Student: The target is a nucleotidyltransferase family protein from Methanospirillum: MFDLSDEEYQLLLGILNEHLSGCRVYAFGSRVKGDHHPWSDLDLYIESDKAISSELKEALSESDIPIFVDLIDSQEVSPEFRETLTKVGMVLVATIE

The starting binder is a nanobody, numbered sequentially along its chain: QVQLQESGGGLVQAGGSLRLTCALSERNSIYLRLGWFRQPPGKEREFVASLNTVSGTKHYTDSVKGRFTISRDNAENTLYLQMNSLKTEDTAVYYCAARDLLSESSGGYYDYWGQGTQVTVSS

Co-folded model of the target and the binder:
């Protein structure tokens, strides 16, 4: 999924589950559409009522995931950003309790 | 829609420092991933560093970690690359680049590129 091995994808999900609660995580951009450049980042949109911790960002950047993962917090962007993501397409990755 | 112009390249001795500057002329794109790339003589263009202007997240290729710092000045609409402890291997044409995070057309690659600035590190 997203041009990650199953092991790499499970590593991503594990990190997200460790550091997030009460949120939905979506992927968007070229890796969702399948037309990505090999050096493309994996773009994640975190829909949450809570601020995203710096520890999550550090855990992702220090992980063995072979591509850069970039997080966008719903609290950091305008409603127009979210509306545009819905139109260009985003895929639910995880619902985290 | 975004125009990029690099400056600050030049000749520097190994161990020295140089700061590259990239002026951005934004049209209507406010959600950008900004980056620096370089092309060493006779080699392919390679990734150096990136900055997500929304999240603030920075990434660096391994060979420059701890020596190079990407940053930006929102008031001046300017991207910087501070290069310290330069090595002869850092000799390259350096490009700044930008990607609109909401663009459908980029394939995840950078959409906008500067003309490049030469950095030469002498031993």
């Amino acid at each position: 999924m997203f041009d990650l091995s199953d092991e790499e994808y499970q590593l991503l999900l594990g990190i997200l589950n460790e550091h997030l609660s009460g949120c939905r995580v979506y992927a968007f951009g070229s890796r969702v559409k399948g037309d990505h450049h090999p050096w493309s980042d994996l773009d994640l949109y975190i829909e949450s009522d809570k601020a995203i911790s710096s520890e999550l960002k550090e855990a992702l950047s220090e992980s063995d995931i072979p591509i850069f993962v970039d997080l966008i917090d719903s609290q950091e962007v305008s409603p127009e950003f979210r509306e545009t993501l819905t139109k260009v397409g985003m895929v639910l990755v995880a619902t985290i309790e | 829609q975004v125009q990029l112009q690099e400056s600050g390249g030049g000749l520097v001795q190994a161990g020295g420092s140089l700061r590259l500057t990239c002026a951005l002329s934004e049209r209507n794109s406010i959600y950008l991933r900004l980056g620096w790339f370089r092309q060493p003589p006779g080699k392919e263009r390679e990734f150096v560093a990136s900055l997500n202007t929304v999240s603030g997240t920075k990434h660096y290729t391994d060979s420059v970690k701890g020596r190079f710092t990407i940053s930006r000045d929102n008031a001046e609409n300017t991207l910087y690359l501070q290069m310290n402890s330069l090595k002869t291997e850092d000799t390259a044409v350096y490009y700044c680049a930008a990607r609109d995070l909401l663009s459908e057309s980029s394939g995840g690659y950078y959409d906008y590129w500067g003309q490049g600035t030469q950095v030469t590190v002498s031993s």

How does it sit?

Tutor: All structures and binding changes here are computed, with no experimental confirmation. Binder R33 forms salt bridges with target D41, D43 and D70, and binder R99 also pairs with D43. In CDR2, N52 and S55 hydrogen-bond to target D70. CDR3's L102 rests on the target's helical F81, T84 and L85, while framework F47 covers target W39 and F68.

Student: What does the mutation Y109F do in CDR3?

Tutor: It scores level with the start, which remains the template, our best design so far. The ring still lies against target H37 and adds W39, so the hydroxyl seems dispensable.

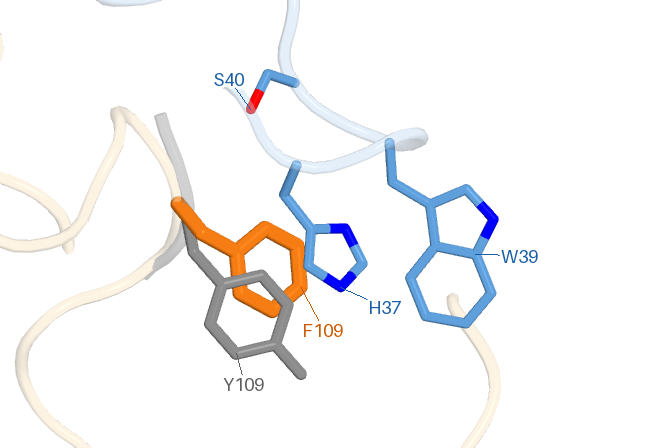
Y109F near target H37, W39 and S40, with the old side chain gray, the new orange and target residues blue. Throughout, dashed lines are the polar contacts of just the one model drawn; the text follows the consensus of the predictions, so the two can differ.

Student: And T57M in CDR2?

Tutor: It is predicted to strengthen binding and becomes the template. Threonine only grazes target K57 and D70, whereas methionine settles against both and L71. Its longer, flexible chain probably spans a gap.

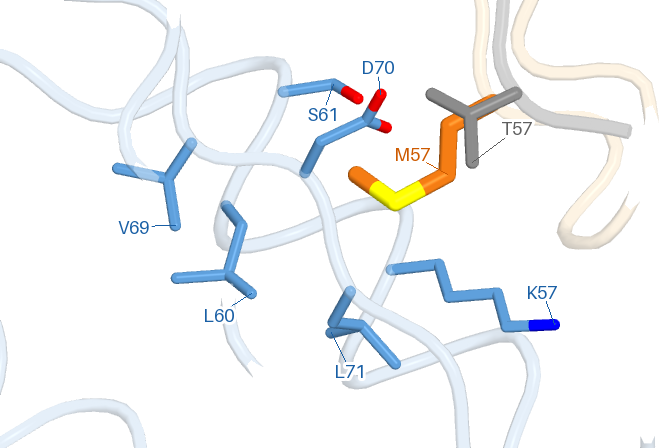
T57M beside target K57, D70 and L71.

Student: What about S55R with G108H?

Tutor: That candidate scores below the template. Binder S55 now hydrogen-bonds with target K57 and the L71 backbone. Arginine instead makes salt bridges to target D73 and E76, but approaches the positive K57. In CDR3, H108 finds no stable partner and G107 loses its backbone bond to target H37. Either mutation could be responsible.

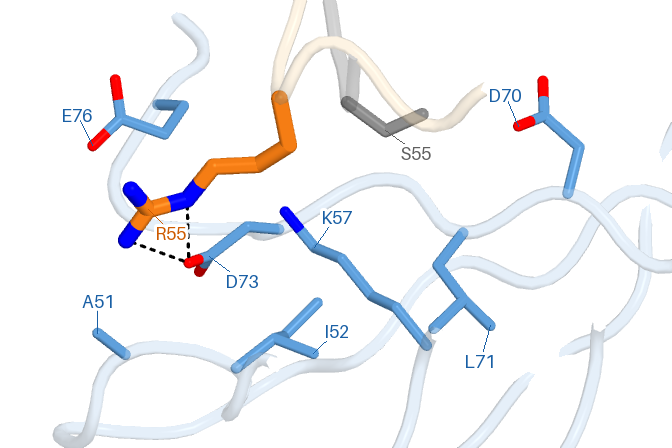
S55R among target K57, D73 and E76.

Student: How does G107S fare?

Tutor: Predicted binding is about unchanged, so glycine stays. The backbone bond to target H37 survives while those to S30 and S40 disappear, suggesting that these two matter little.

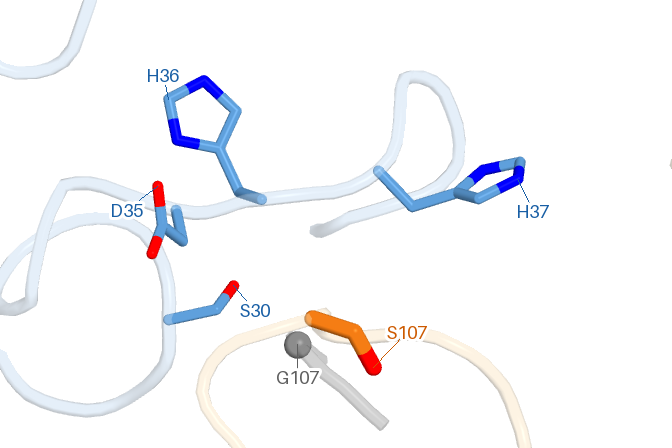
G107S near target S30 and H37.

Student: Suppose CDR2 takes N52Y and H59L together.

Tutor: The pair is inferior by the score. In the template, N52 hydrogen-bonds to target D70, and binder H59 meets target F68 and the V69 backbone. The candidate cannot be placed reliably, so its contacts offer no explanation.

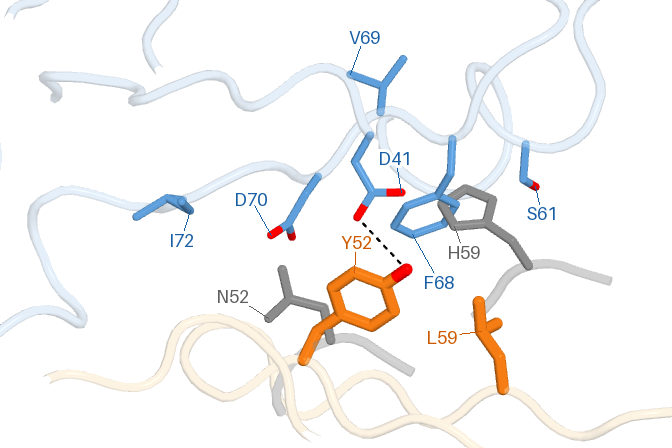
N52Y and H59L with target F68, V69 and D70.

Student: And N52I alone?

Tutor: It ties with the template and is not kept. Isoleucine touches target D70 without the hydrogen bond, while binder Y31 and L101 gain contacts. That bond appears replaceable.

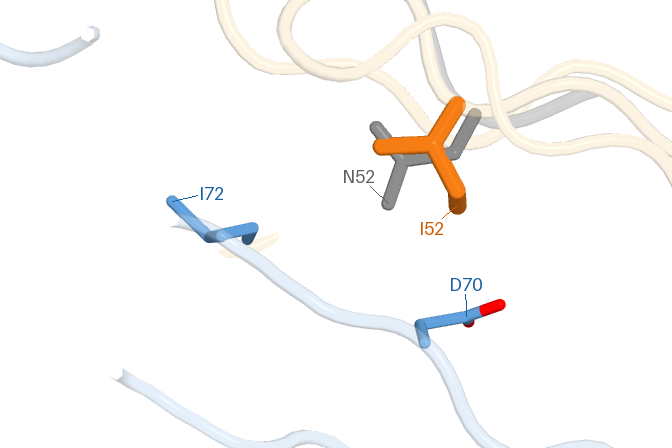
N52I beside target D70 and I72.

Student: What happens with R33N in CDR1 and L101Y in CDR3?

Tutor: The modelled interaction gets weaker. Y101 leans on target F28, which leucine only skims, but N33 trades the salt bridges to target D41, D43 and D70 for a hydrogen bond to D70. Binder L102 and E104 also lose helix contacts. Removing a positive charge from this acidic patch is a plausible cause, though the mutations are not separated.

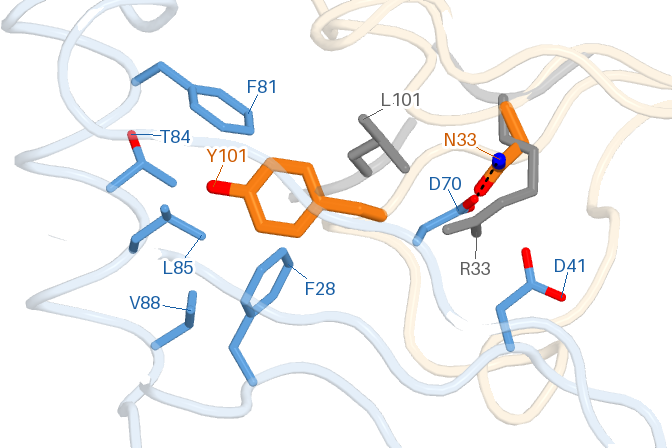
R33N and L101Y with target F28, D41 and D70.

Student: How about S55E?

Tutor: It makes no appreciable difference to the score, and serine stays. Glutamate gains a salt bridge with target K57 and a bond to the D73 backbone, but also nears D73's negative charge. Attraction and repulsion may cancel.

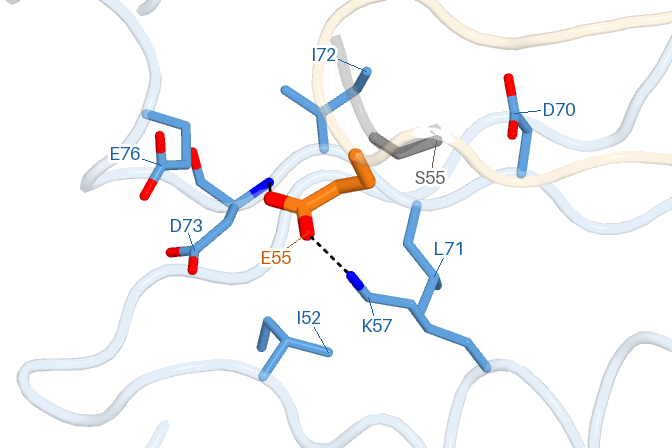
S55E near target K57 and D73.

Student: And S55T?

Tutor: It scores far below the template. No trustworthy placement emerges, so the fate of serine's bonds to target K57 and L71 is unknown. Since glutamate is tolerated, threonine's branching near the backbone may matter more than size, but that is conjecture.

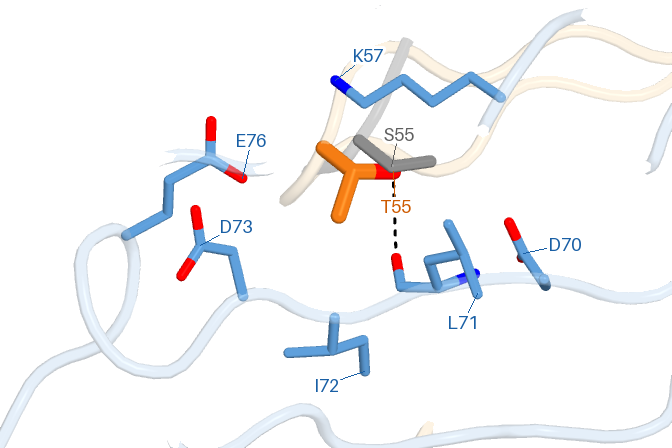
S55T with target K57, D70 and L71.

Student: What does L102M do?

Tutor: It is predicted to weaken binding. Both side chains touch target F81, T84 and L85, so the contacts do not explain the loss. Perhaps leucine's shape fits the helix more closely.

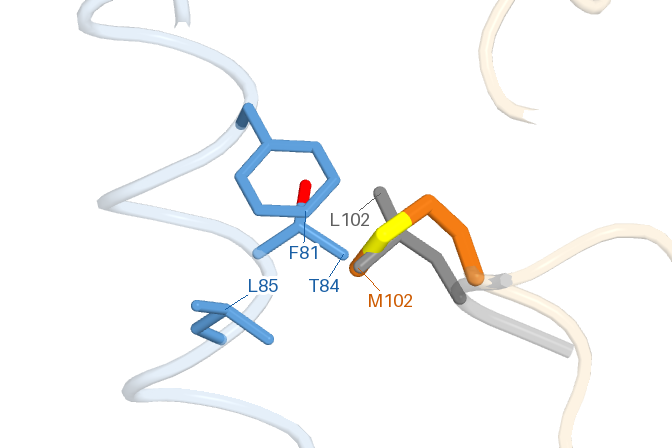
L102M against target F81, T84 and L85.

Student: What about N52S with L101Y?

Tutor: This candidate is superior by the score and becomes the template. S52 gives up the hydrogen bond to target D70, and Y101 supplies one while lying against target F28, D70, I72 and F81. Binder R99 gains salt bridges to target D41 and D43 as binder R33 releases D43. Tyrosine seems suited to this partly hydrophobic, partly acidic surface, and serine may make room for it, but the credit belongs to the pair.

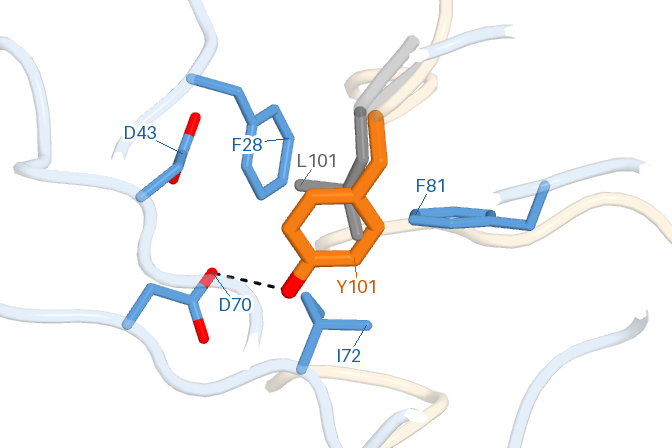
L101Y among target F28, D70, I72 and F81.

Student: How does L102F compare with that?

Tutor: It scores below the new template. Phenylalanine keeps leucine's partners and adds target F28 and V88, yet binder Y101 loses target F81. The neighbouring rings may compete for space.

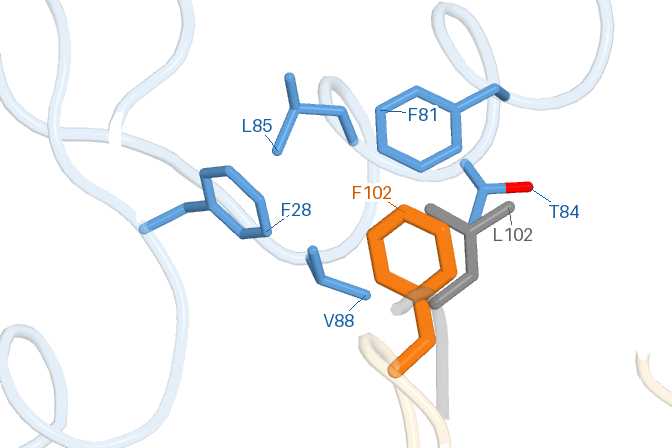
L102F with target F28, F81 and V88.

Student: And Y109T?

Tutor: The modelled interaction gets stronger, and the mutation joins the template. Tyrosine rests on target H37, whereas threonine hardly reaches H37 or W39. Elsewhere, binder R33 meets target D41, binder F47 meets target W39, and binder S55 bonds to target D70, although binder R99 loses its bridge to D70. The smaller residue may let the nanobody seat better.

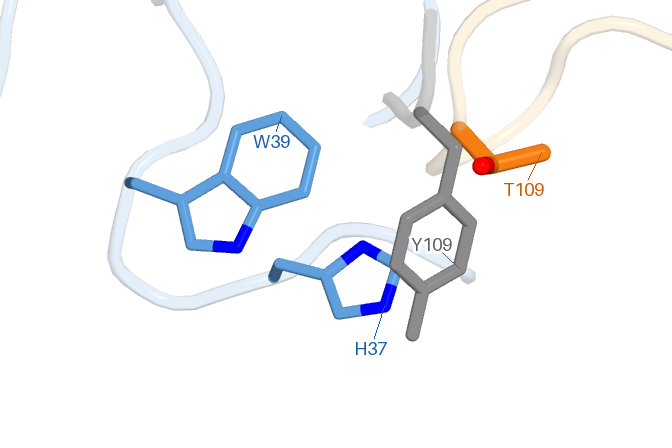
Y109T near target H37 and W39.

Student: What comes of S55G with Y101L?

Tutor: Together they are predicted to weaken binding greatly. Both side-chain hydrogen bonds to target D70 vanish, leucine merely brushes the surface that tyrosine covers, and framework F37 and F47 leave target W39. Losing the ring probably matters, but glycine may contribute too.

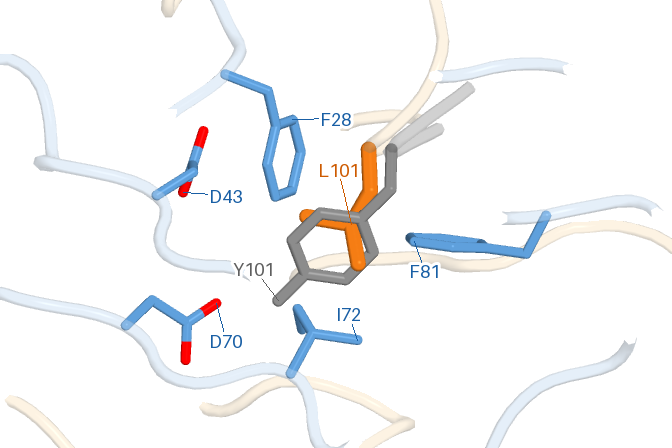
Y101L with target F28, D70, I72 and F81.

Student: How about G108F?

Tutor: It scores on a par with the template, which stays. Glycine makes only glancing contacts, while phenylalanine lies against target G29, S30, K33 and V88. Binder R99 loses its salt bridge to target D41, possibly offsetting that gain.

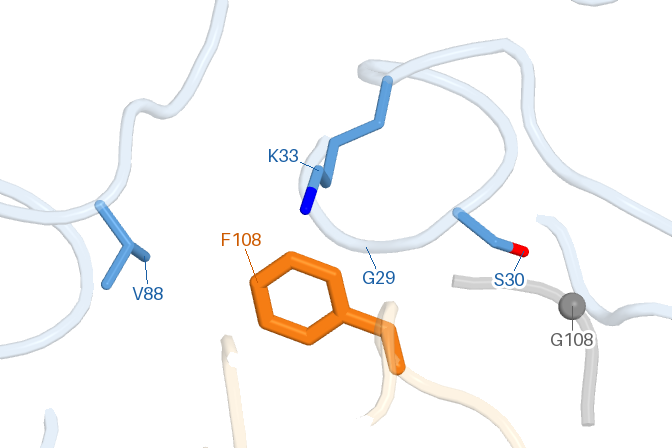
G108F near target G29, S30, K33 and V88, with the old binder laid onto the new pose.

Student: What does Y101H do?

Tutor: It is inferior by the score. Histidine retains target I72 and F81 but loses F28 and the D70 hydrogen bond, and binder R99 loses its bridges to target D41 and D43. This single mutation suggests that tyrosine's reach and hydroxyl matter.

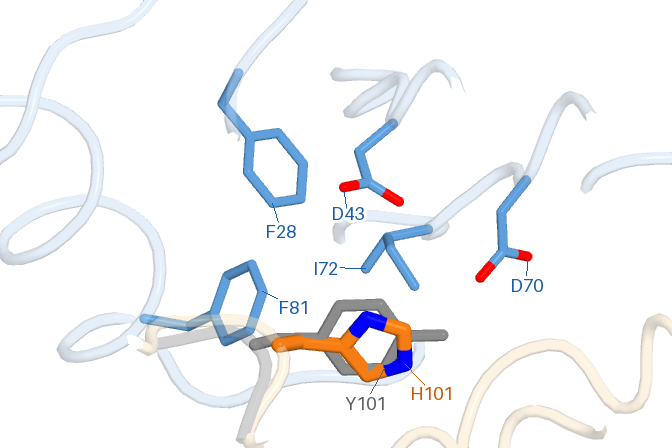
Y101H among target F28, D70, I72 and F81.

Student: And T109H?

Tutor: The modelled interaction holds steady, so threonine remains. Histidine touches and hydrogen-bonds to target D35, where threonine has only faint contacts with H37 and W39. The new bond may simply replace bonds to water.

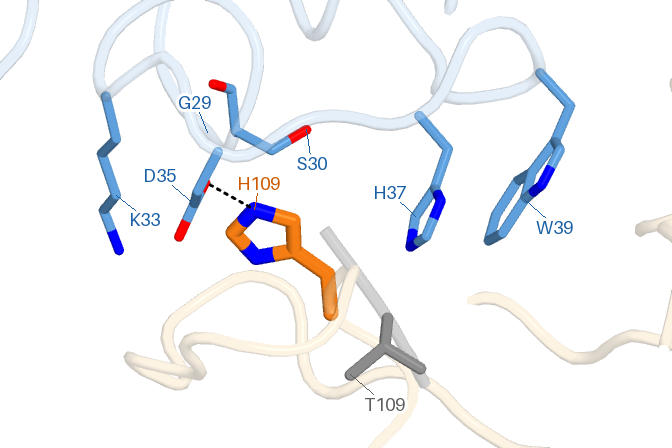
T109H near target D35, H37 and W39.

Student: What about L102F now that T109 is in place?

Tutor: It again scores below the template. The ring adds target F28 and V88, while binder Y101 gains target D43 but once more loses F81. The repeat supports the idea of competing rings.

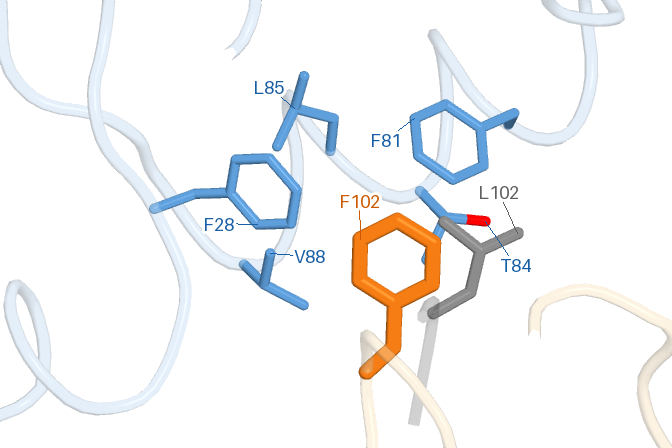
L102F beside target F28, F81, T84, L85 and V88.

Student: Which design is best overall?

Tutor: The one carrying N52S, T57M, L101Y and Y109T, which scores far above the start and has a confidently predicted interface: QVQLQESGGGLVQAGGSLRLTCALSERNSIYLRLGWFRQPPGKEREFVASLSTVSGMKHYTDSVKGRFTISRDNAENTLYLQMNSLKTEDTAVYYCAARDYLSESSGGTYDYWGQGTQVTVSS

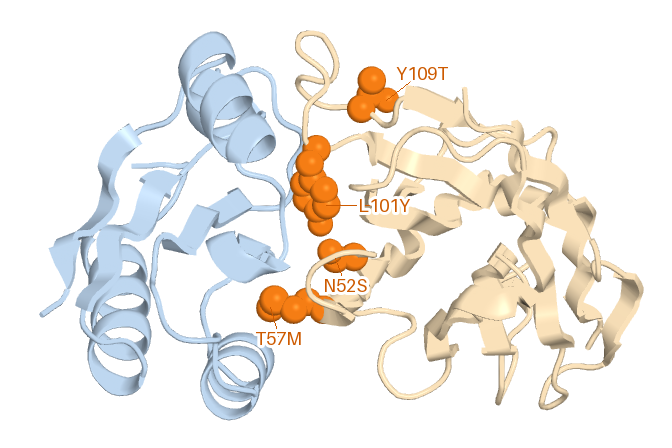
The final complex, with the target pale blue, the binder pale orange and side chains that differ from the start as orange spheres.

Student: So what does this target want from a binder?

Tutor: The predictions favor arginines at binder positions 33 and 99, facing the target's acidic D41, D43 and D70. They favor tyrosine at 101, accompanied by serine at 52, to cover target F28, I72 and F81 and bond to D70. Methionine suits binder position 57, leucine suits 102 on the target helix, and 109 does better with threonine than tyrosine. Framework F37 and F47 provide aromatic cover for target W39.

They argue against threonine at binder position 55, histidine at 101, and methionine or phenylalanine at 102. Extra contacts alone, as with phenylalanine at 108 or histidine at 109, bring no predicted gain, so each mutation is best judged by what happens across the whole interface.